The target is a VOC domain-containing protein from Actinomycetota.

Target sequence: MLHHIELWVADLAASTSTLGWLLTQLGFEIDSTWPQGTSYRCADFYIVLESGPDVLPARHERCRPGLNHLAFTAGSREDVEHLAGQAVQRGFELLFPQLHPFAGGAQHYAAYLADPSGFEIELVARDDKQ

Starting minibinder sequence: QTREERVVALAKEQVEFMRYYGGGEISPSQLEWLREQLDPEELELHLRIVEEEMARAEARRAARRAAQ

Predicted starting complex, target first:
Amino acid sequence: MLHHIELWVADLAASTSTLGWLLTQLGFEIDSTWPQGTSYRCADFYIVLESGPDVLPARHERCRPGLNHLAFTAGSREDVEHLAGQAVQRGFELLFPQLHPFAGGAQHYAAYLADPSGFEIELVARDDKQ
Amino acid sequence: QTREERVVALAKEQVEFMRYYGGGEISPSQLEWLREQLDPEELELHLRIVEEEMARAEARRAARRAAQ
């Protein structure tokens, strides 16, 4: 079970406006804030957005060994469409628009989003059949 | 946008997904969806473009390895 994840970002205000907003739409709540970071909690785990003094002034490099992207279950297919549309208005880019919503295949309804700093987020619709 | 242009655009997205999210191949599930969206001639063009683009990507990776 994950306890938490820390995401280091070059521009906290910008990332709060995109990634932070998206986390709140996914059901995370702001748990605490301090001058260089904010934590977002969902049940027993949390995600930190932080821009401390050791963060390099660079975009996220998803092709280096490490974090390629994060995926979240985002409700129904309709919820995924609504949230992806709002995310684009917030400055995310919808990736693979021609393949959308089945870029990952016919059995995987998802939106793939990139924020301006290079983090990529996948929103996955819940399969309502068990 | 012409029918051919749409197929080319879709194939380029498929290549991006294969390179940066997938395992380097079109999965059976992805192929199932493609067959629903494309007729046989369109699918053949799609798959040819994907093959050509993946070959270019491999050639570039090989060139980088040789330069190291």
């Amino acid at each position: 079970m994950l306890h938490h994840i820390e995401l280091w970002v070059a521009d906290l205000a910008a990332s709060t406006s995109t990634l932070g907003w998206l986390l709140t739409q996914l059901g995370f709540e702001i748990d605490s804030t301090w001058p260089q970071g904010t934590s977002y909690r969902c049940a027993d785990f949390y995600i930190v957005l932080e821009s401390g003094p050791d963060v390099l002034p660079a975009r996220h490099e998803r092709c280096r060994p490490g974090l390629n992207h994060l995926a979240f279950t985002a409700g129904s297919r309709e919820d995924v469409e609504h949230l992806a549309g709002q995310a684009v208005q917030r400055g995310f880019e919808l990736l693979f628009p021609q393949l959308h919503p089945f870029a990952g295949g016919a059995q995987h309804y998802a939106a793939y989003l990139a924020d301006p700093s290079g983090f990529e987020i996948e929103l996955v619709a819940r399969d309502d059949k068990q | 946008q012409t029918r051919e242009e749409r197929v080319v655009a879709l194939a380029k997205e498929q290549v991006e997904f294969m390179r940066y999210y997938g395992g380097g191949e079109i999965s059976p599930s992805q192929l199932e969806w493609l067959r629903e969206q494309l007729d046989p001639e369109e699918l053949e063009l799609h798959l040819r473009i994907v093959e050509e683009e993946m070959a270019r990507a491999e050639a570039r990776r090989a060139a980088r390895r040789a330069a190291q």

All structures and outcomes here are computed, not measured, and come from assessing the interface of predicted complexes.

## Phe17 to Leu

The binder's Phe17, in helix 1, rests against target Phe96, Ala103, Gly104 and Tyr112. With Leu here, does the binder attach better than before?

No, it is predicted to attach far less well, and no reliable bound arrangement emerges. Leu probably cannot fill the space that a flat aromatic ring occupies.

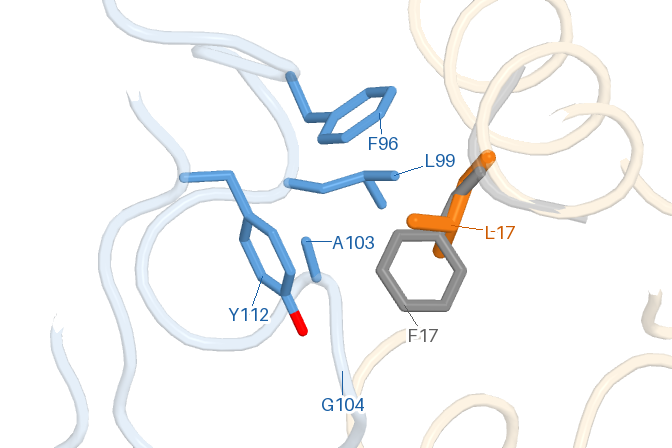
Phe17 to Leu, with the old side chain gray, the new one orange, and target residues including Phe96 and Tyr112 blue. These views use one predicted model apiece and draw its polar contacts as dashes; some don't hold up in repeat predictions, and the text doesn't count them.

## Glu13 to Lys, Glu32 to Phe

In binder helix 1, Glu13 lies along target residues Phe96 through Leu99, hydrogen bonding to the backbone of Gln98 and Leu99. Binder Glu32, in helix 2, touches target Ala106. Is a variant with Lys13 and Phe32 stronger or weaker?

Far weaker, by prediction, with no dependable placement on the target. Lys cannot accept hydrogen bonds as Glu does, a plausible cause, though either mutation could be responsible.

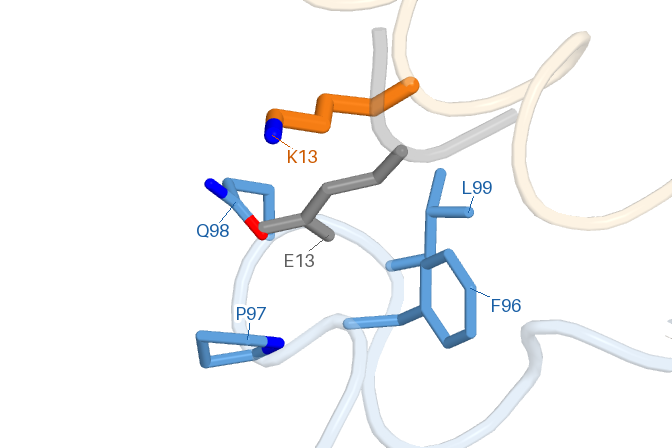
Glu13 to Lys beside target Phe96, Pro97, Gln98 and Leu99.

## Glu32 to Met, Trp33 to Asp

Both binder residues touch target Ala106 from helix 2, and Trp33 also meets target Leu99 and Phe102. How would Met32 and Asp33 change engagement?

They weaken predicted engagement. Met32 still reaches target Ala106, but Asp33 keeps only target Phe102. Losing the broad Trp ring from this nonpolar patch is the likelier cause, although the pair leaves that unproven.

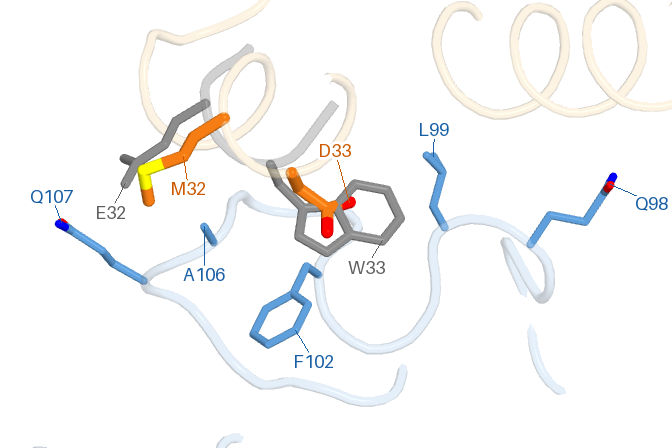
Glu32 to Met and Trp33 to Asp near target Leu99, Phe102 and Ala106.

## Tyr20 to Phe

Binder Tyr20, in helix 1, touches target Cys63, and its backbone hydrogen bonds to target Arg62 and Asn68. Does the binder attach better with Phe?

Yes, it is predicted to attach better, and this becomes the best design so far. Phe20 keeps the links to target Arg62 and Cys63, though not Asn68, while binder Trp33 trades packing against target Leu99 for a hydrogen bond to its backbone. The Tyr hydroxyl had no evident target partner, so removing it may make the ring easier to bury.

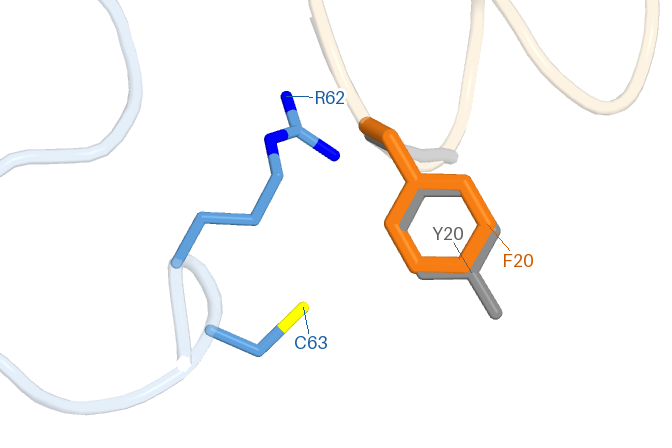
Tyr20 to Phe beside target Arg62 and Cys63.

## Tyr21 to Gln

Binder Tyr21, in helix 1, nestles among target Arg62, His69, Phe96 and Tyr112 and hydrogen bonds to target Glu120. Is the Gln variant stronger or weaker than the best design so far?

Neither: it is predicted to be about on par, so Tyr stays. Gln touches target Phe96 and hydrogen bonds to Glu120 and Arg62 there, perhaps offsetting the lost ring. Binder Trp33 loses its hydrogen bond.

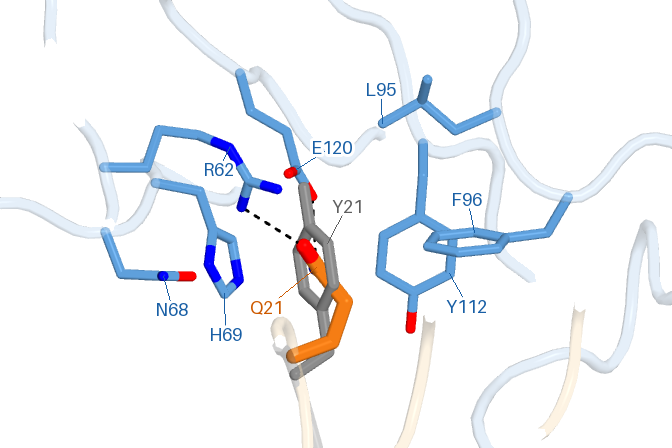
Tyr21 to Gln among target Arg62, Phe96 and Glu120.

## Phe17 to Asp

The binder's Phe17 ring contacts target Phe96, Ala103, Gly104 and Tyr112. How would Asp change engagement?

It greatly weakens modelled engagement, leaving no trustworthy bound structure. A short, charged side chain probably both underfills this nonpolar site and resists giving up its water.

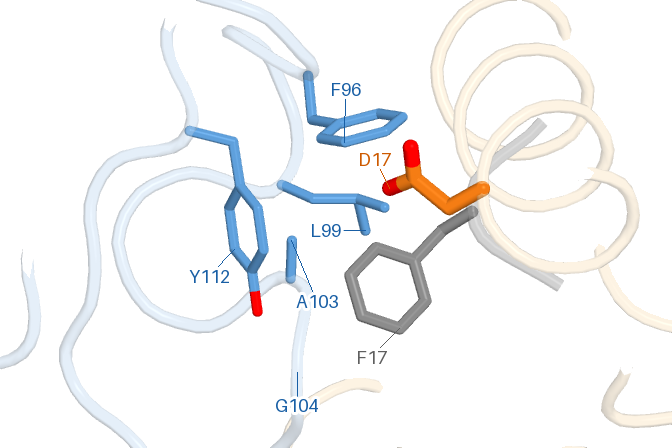
Phe17 to Asp, laid onto the earlier design's pose, near target Phe96 and Tyr112.

## Phe17 to Tyr

This mutation adds a hydroxyl to the same binder ring beside target Phe96 and Tyr112. Does the binder attach better afterward?

No, predicted attachment is about as before, and Phe stays. Tyr preserves the packing and adds a hydrogen bond to target Tyr112, without clear benefit. Taken with Leu and Asp, this suggests that the aromatic ring is what matters.

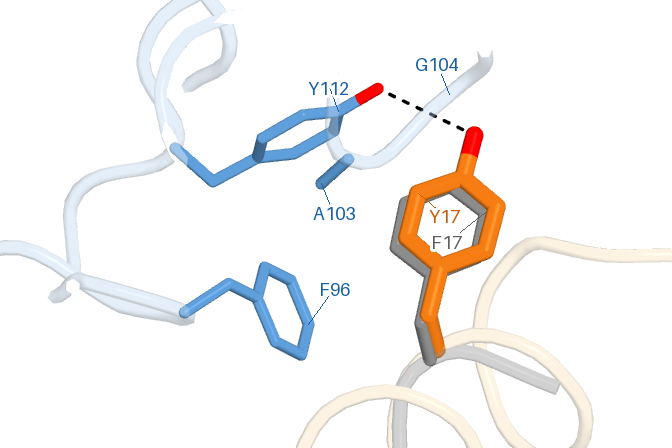
Phe17 to Tyr with target Phe96, Ala103, Gly104 and Tyr112.

## Glu16 to Phe

Binder Glu16, in helix 1, leans on target Phe96. Does Phe here make a stronger or weaker binder?

A far weaker one, in the prediction. The new ring still touches target Phe96, so the contacts do not explain the drop.

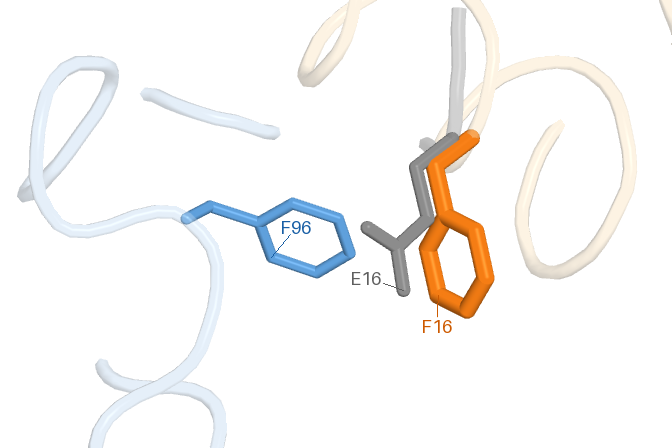
Glu16 to Phe beside target Phe96.

## Tyr21 to His

Binder Tyr21 combines packing against target Arg62, His69, Phe96 and Tyr112 with a hydrogen bond to target Glu120. How would His change engagement?

It leaves computed engagement about unchanged and is not kept. His loses target Arg62 and His69 but retains the aromatic neighbours and the hydrogen bond, which may be enough.

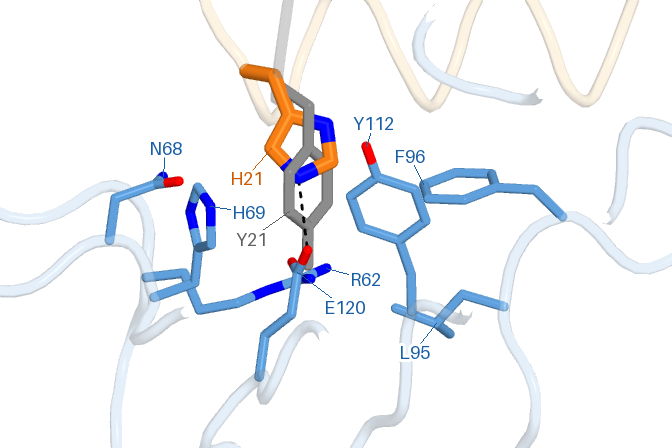
Tyr21 to His among target Phe96, Tyr112 and Glu120.

## Tyr21 to Arg

Binder Tyr21 contacts both the negative Glu120 and the positive Arg62 of the target. Does the binder attach better with Arg?

No, it is predicted to attach less well. Arg only grazes target His69 and Tyr112, and binder Trp33 loses its hydrogen bond. The more telling loss is probably the bond to target Glu120, which Tyr, Gln and His all make.

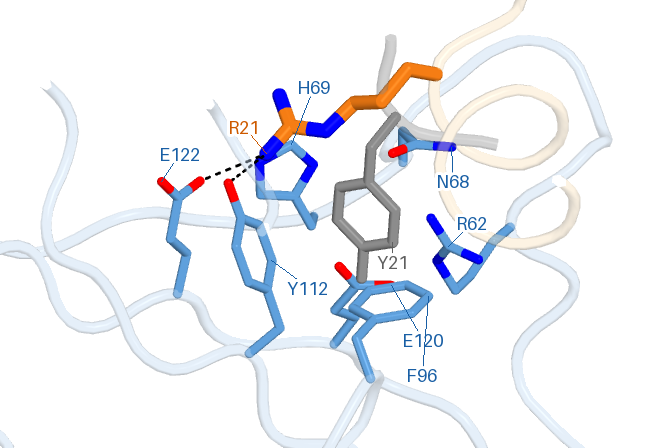
Tyr21 to Arg near target Arg62, His69, Tyr112 and Glu120.

## Leu10 to Phe

Binder Leu10, in helix 1, sits against target Gln98 and Leu99. Is the Phe variant stronger or weaker?

Stronger, by prediction, so Phe10 joins Phe20 in the best design so far. It keeps the same partners, while binder Ala9 now reaches target Gln98 and binder Trp33 reaches target Pro101. The larger ring may cover this loop more fully.

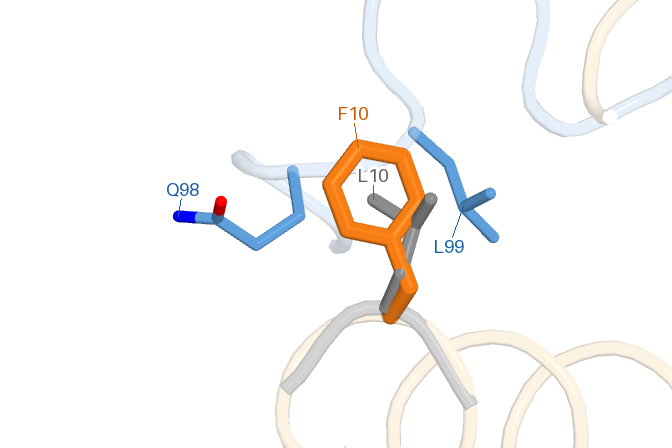
Leu10 to Phe against target Gln98 and Leu99.

## Val8 to Arg, Glu16 to Asp

In binder helix 1, Val8 has no lasting target contact, while Glu16 touches target Phe96. How would Arg8 and Asp16 change engagement?

They strengthen predicted engagement, and both are carried forward. Arg8 finds no regular target partner, and Asp16 just brushes target Phe96. Less bulk at position 16 may help, which fits the result with Phe, but neither mutation can be credited alone.

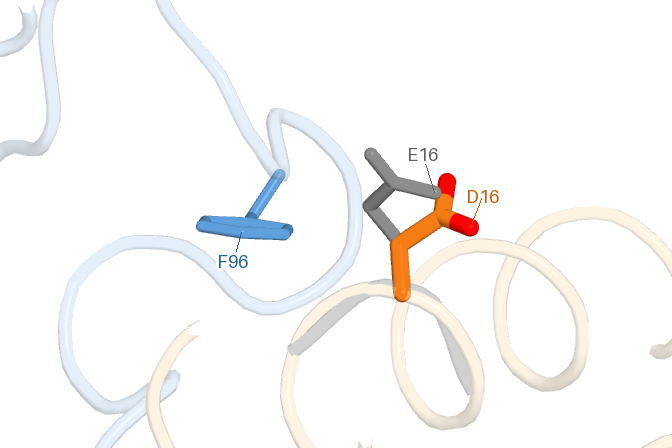
Glu16 to Asp beside target Phe96.

## Ser29 to Asp

Binder Ser29, in helix 2, touches target Gly105 and shares a backbone-to-backbone hydrogen bond with target Ala106. Its side chain also bonds to the target backbone at Ala106 and Gln107. Does the binder attach better with Asp?

No, it is predicted to attach about as before, so Ser stays. Asp keeps these bonds and adds some packing. Either side chain seems able to offer the loop a suitably placed oxygen.

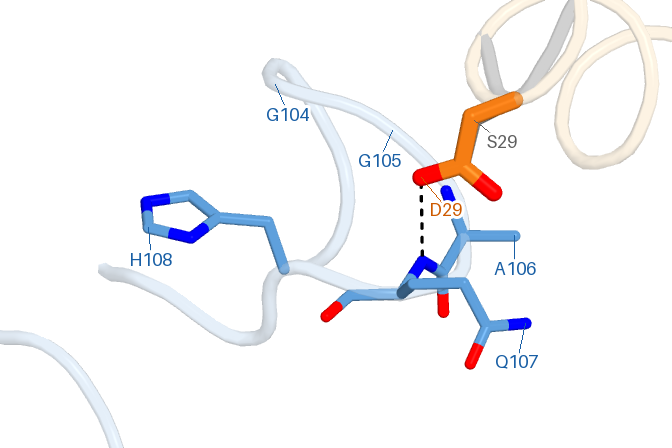
Ser29 to Asp beside target Gly105, Ala106 and Gln107.

## Ser29 to Tyr

The binder's small Ser29 side chain bonds to the target backbone at Ala106 and Gln107. Is the Tyr variant stronger or weaker?

Weaker, as modelled. Tyr touches target Gly105 and Gln107, but only the backbone-to-backbone bond survives, and binder Gln14 loses contact with target Leu99. The Tyr hydroxyl probably lies too far out to replace that of Ser.

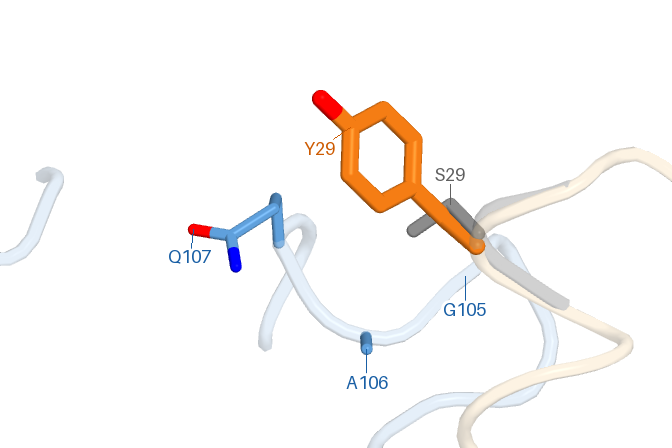
Ser29 to Tyr beside target Gly105, Ala106 and Gln107.

## Ala9 to Leu

Binder Ala9, in helix 1, touches target Gln98. How would Leu change engagement?

It leaves predicted engagement much the same, and Ala stays. Leu meets only that same polar residue, so its extra nonpolar surface may have little to cover.

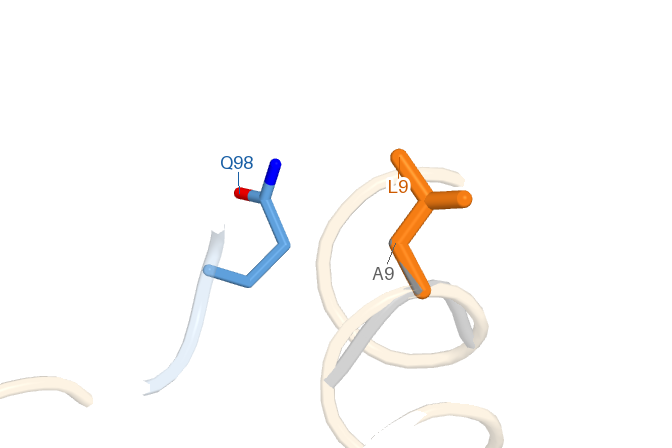
Ala9 to Leu beside target Gln98.

## Glu13 to Asp, Ser29 to Asn

Both binder side chains hydrogen bond to target backbone, Glu13 at Gln98 and Leu99, and Ser29 at Ala106 and Gln107. Does the binder attach better with Asp13 and Asn29?

No, it is expected to attach less well. Asp13 loses target Pro97 and the bond to target Leu99, Asn29 makes no side-chain bonds to its loop, and binder Gln30 slips off target Gly104. Poorer hydrogen bonding at either position could be responsible.

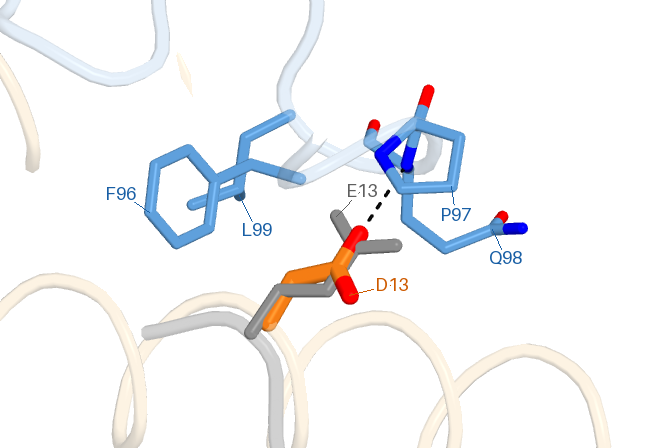
Glu13 to Asp along target Phe96, Pro97, Gln98 and Leu99.

## Gly24 to Asn, Glu53 to Gln

Neither Gly24, in a binder loop, nor Glu53, in binder helix 3, consistently touches the target. Is a variant with Asn24 and Gln53 stronger or weaker?

Weaker, according to the prediction. The new residues also lack lasting target contacts, though binder Gln14 loses target Leu99. Direct contacts explain little, and either mutation might subtly shift the binder's fold.

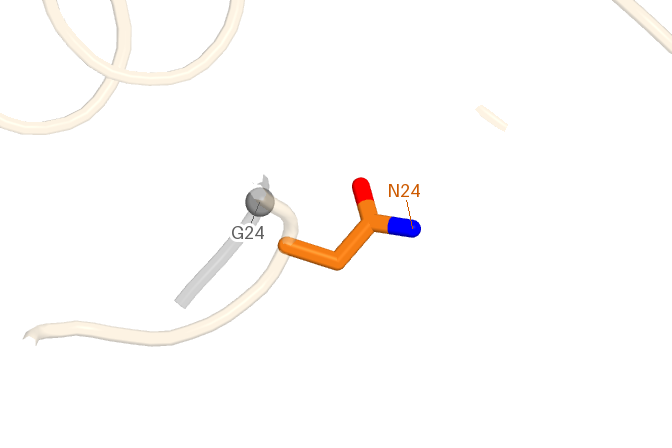
Gly24 to Asn, with no target residue near enough to draw.

## Ser29 to Asp, Glu32 to Val

Binder Ser29 holds the target loop from Gly105 through Gln107, and binder Glu32 touches target Ala106. How would Asp29 and Val32 change engagement?

They leave modelled engagement about unchanged, and neither is kept. Asp preserves the hydrogen bonds, and Val still meets target Ala106. Since Asp29 alone is also neutral, position 32 appears not to need Glu.

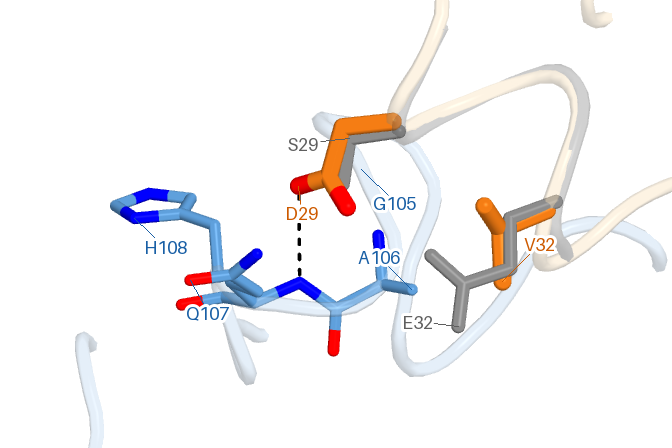
Ser29 to Asp and Glu32 to Val near target Gly105, Ala106 and Gln107.

## What the predictions favor

The best design overall carries Val8 to Arg, Leu10 to Phe, Glu16 to Asp and Tyr20 to Phe. It is predicted to bind far better than the start, with a confidently modelled interface.

Final sequence: QTREERVRAFAKEQVDFMRFYGGGEISPSQLEWLREQLDPEELELHLRIVEEEMARAEARRAARRAAQ

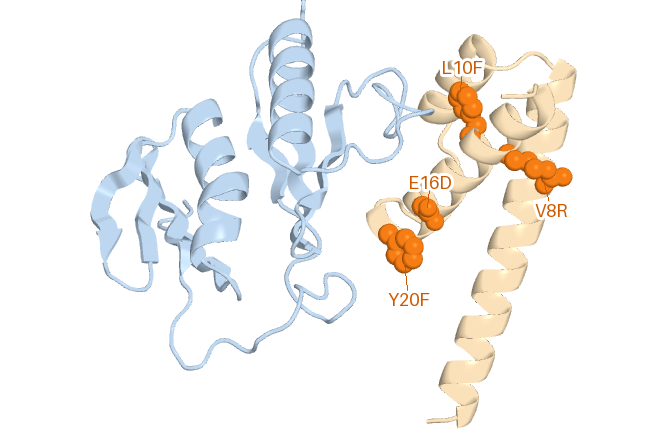
The final complex, with the target pale blue, the binder pale orange and the side chains that differ from the start as orange spheres.

The predictions favor a binder that lays aromatic rings against a site made mostly of loops. Binder position 17 wants Phe or Tyr against target Phe96 and Tyr112. Phe is preferred at 10, over target Gln98 and Leu99, and at 20, beside target Cys63. Binder Trp33, on target Pro101 and Phe102, seems worth keeping, though it is changed only in a pair.

They also favor polar side chains of suitable reach: Tyr, His or Gln at binder position 21 to bond with target Glu120, Ser or Asp at 29 for the target backbone at Ala106 and Gln107, and probably Glu at 13 for the target backbone at Gln98 and Leu99. Binder Arg8 and Asp16 are favored as a pair, while positions 9 and 32 allow some variation.

In the binder, the predictions argue against Leu or Asp at 17, Phe at 16, Arg at 21 and Tyr at 29, and against assuming that mutations away from the interface are harmless.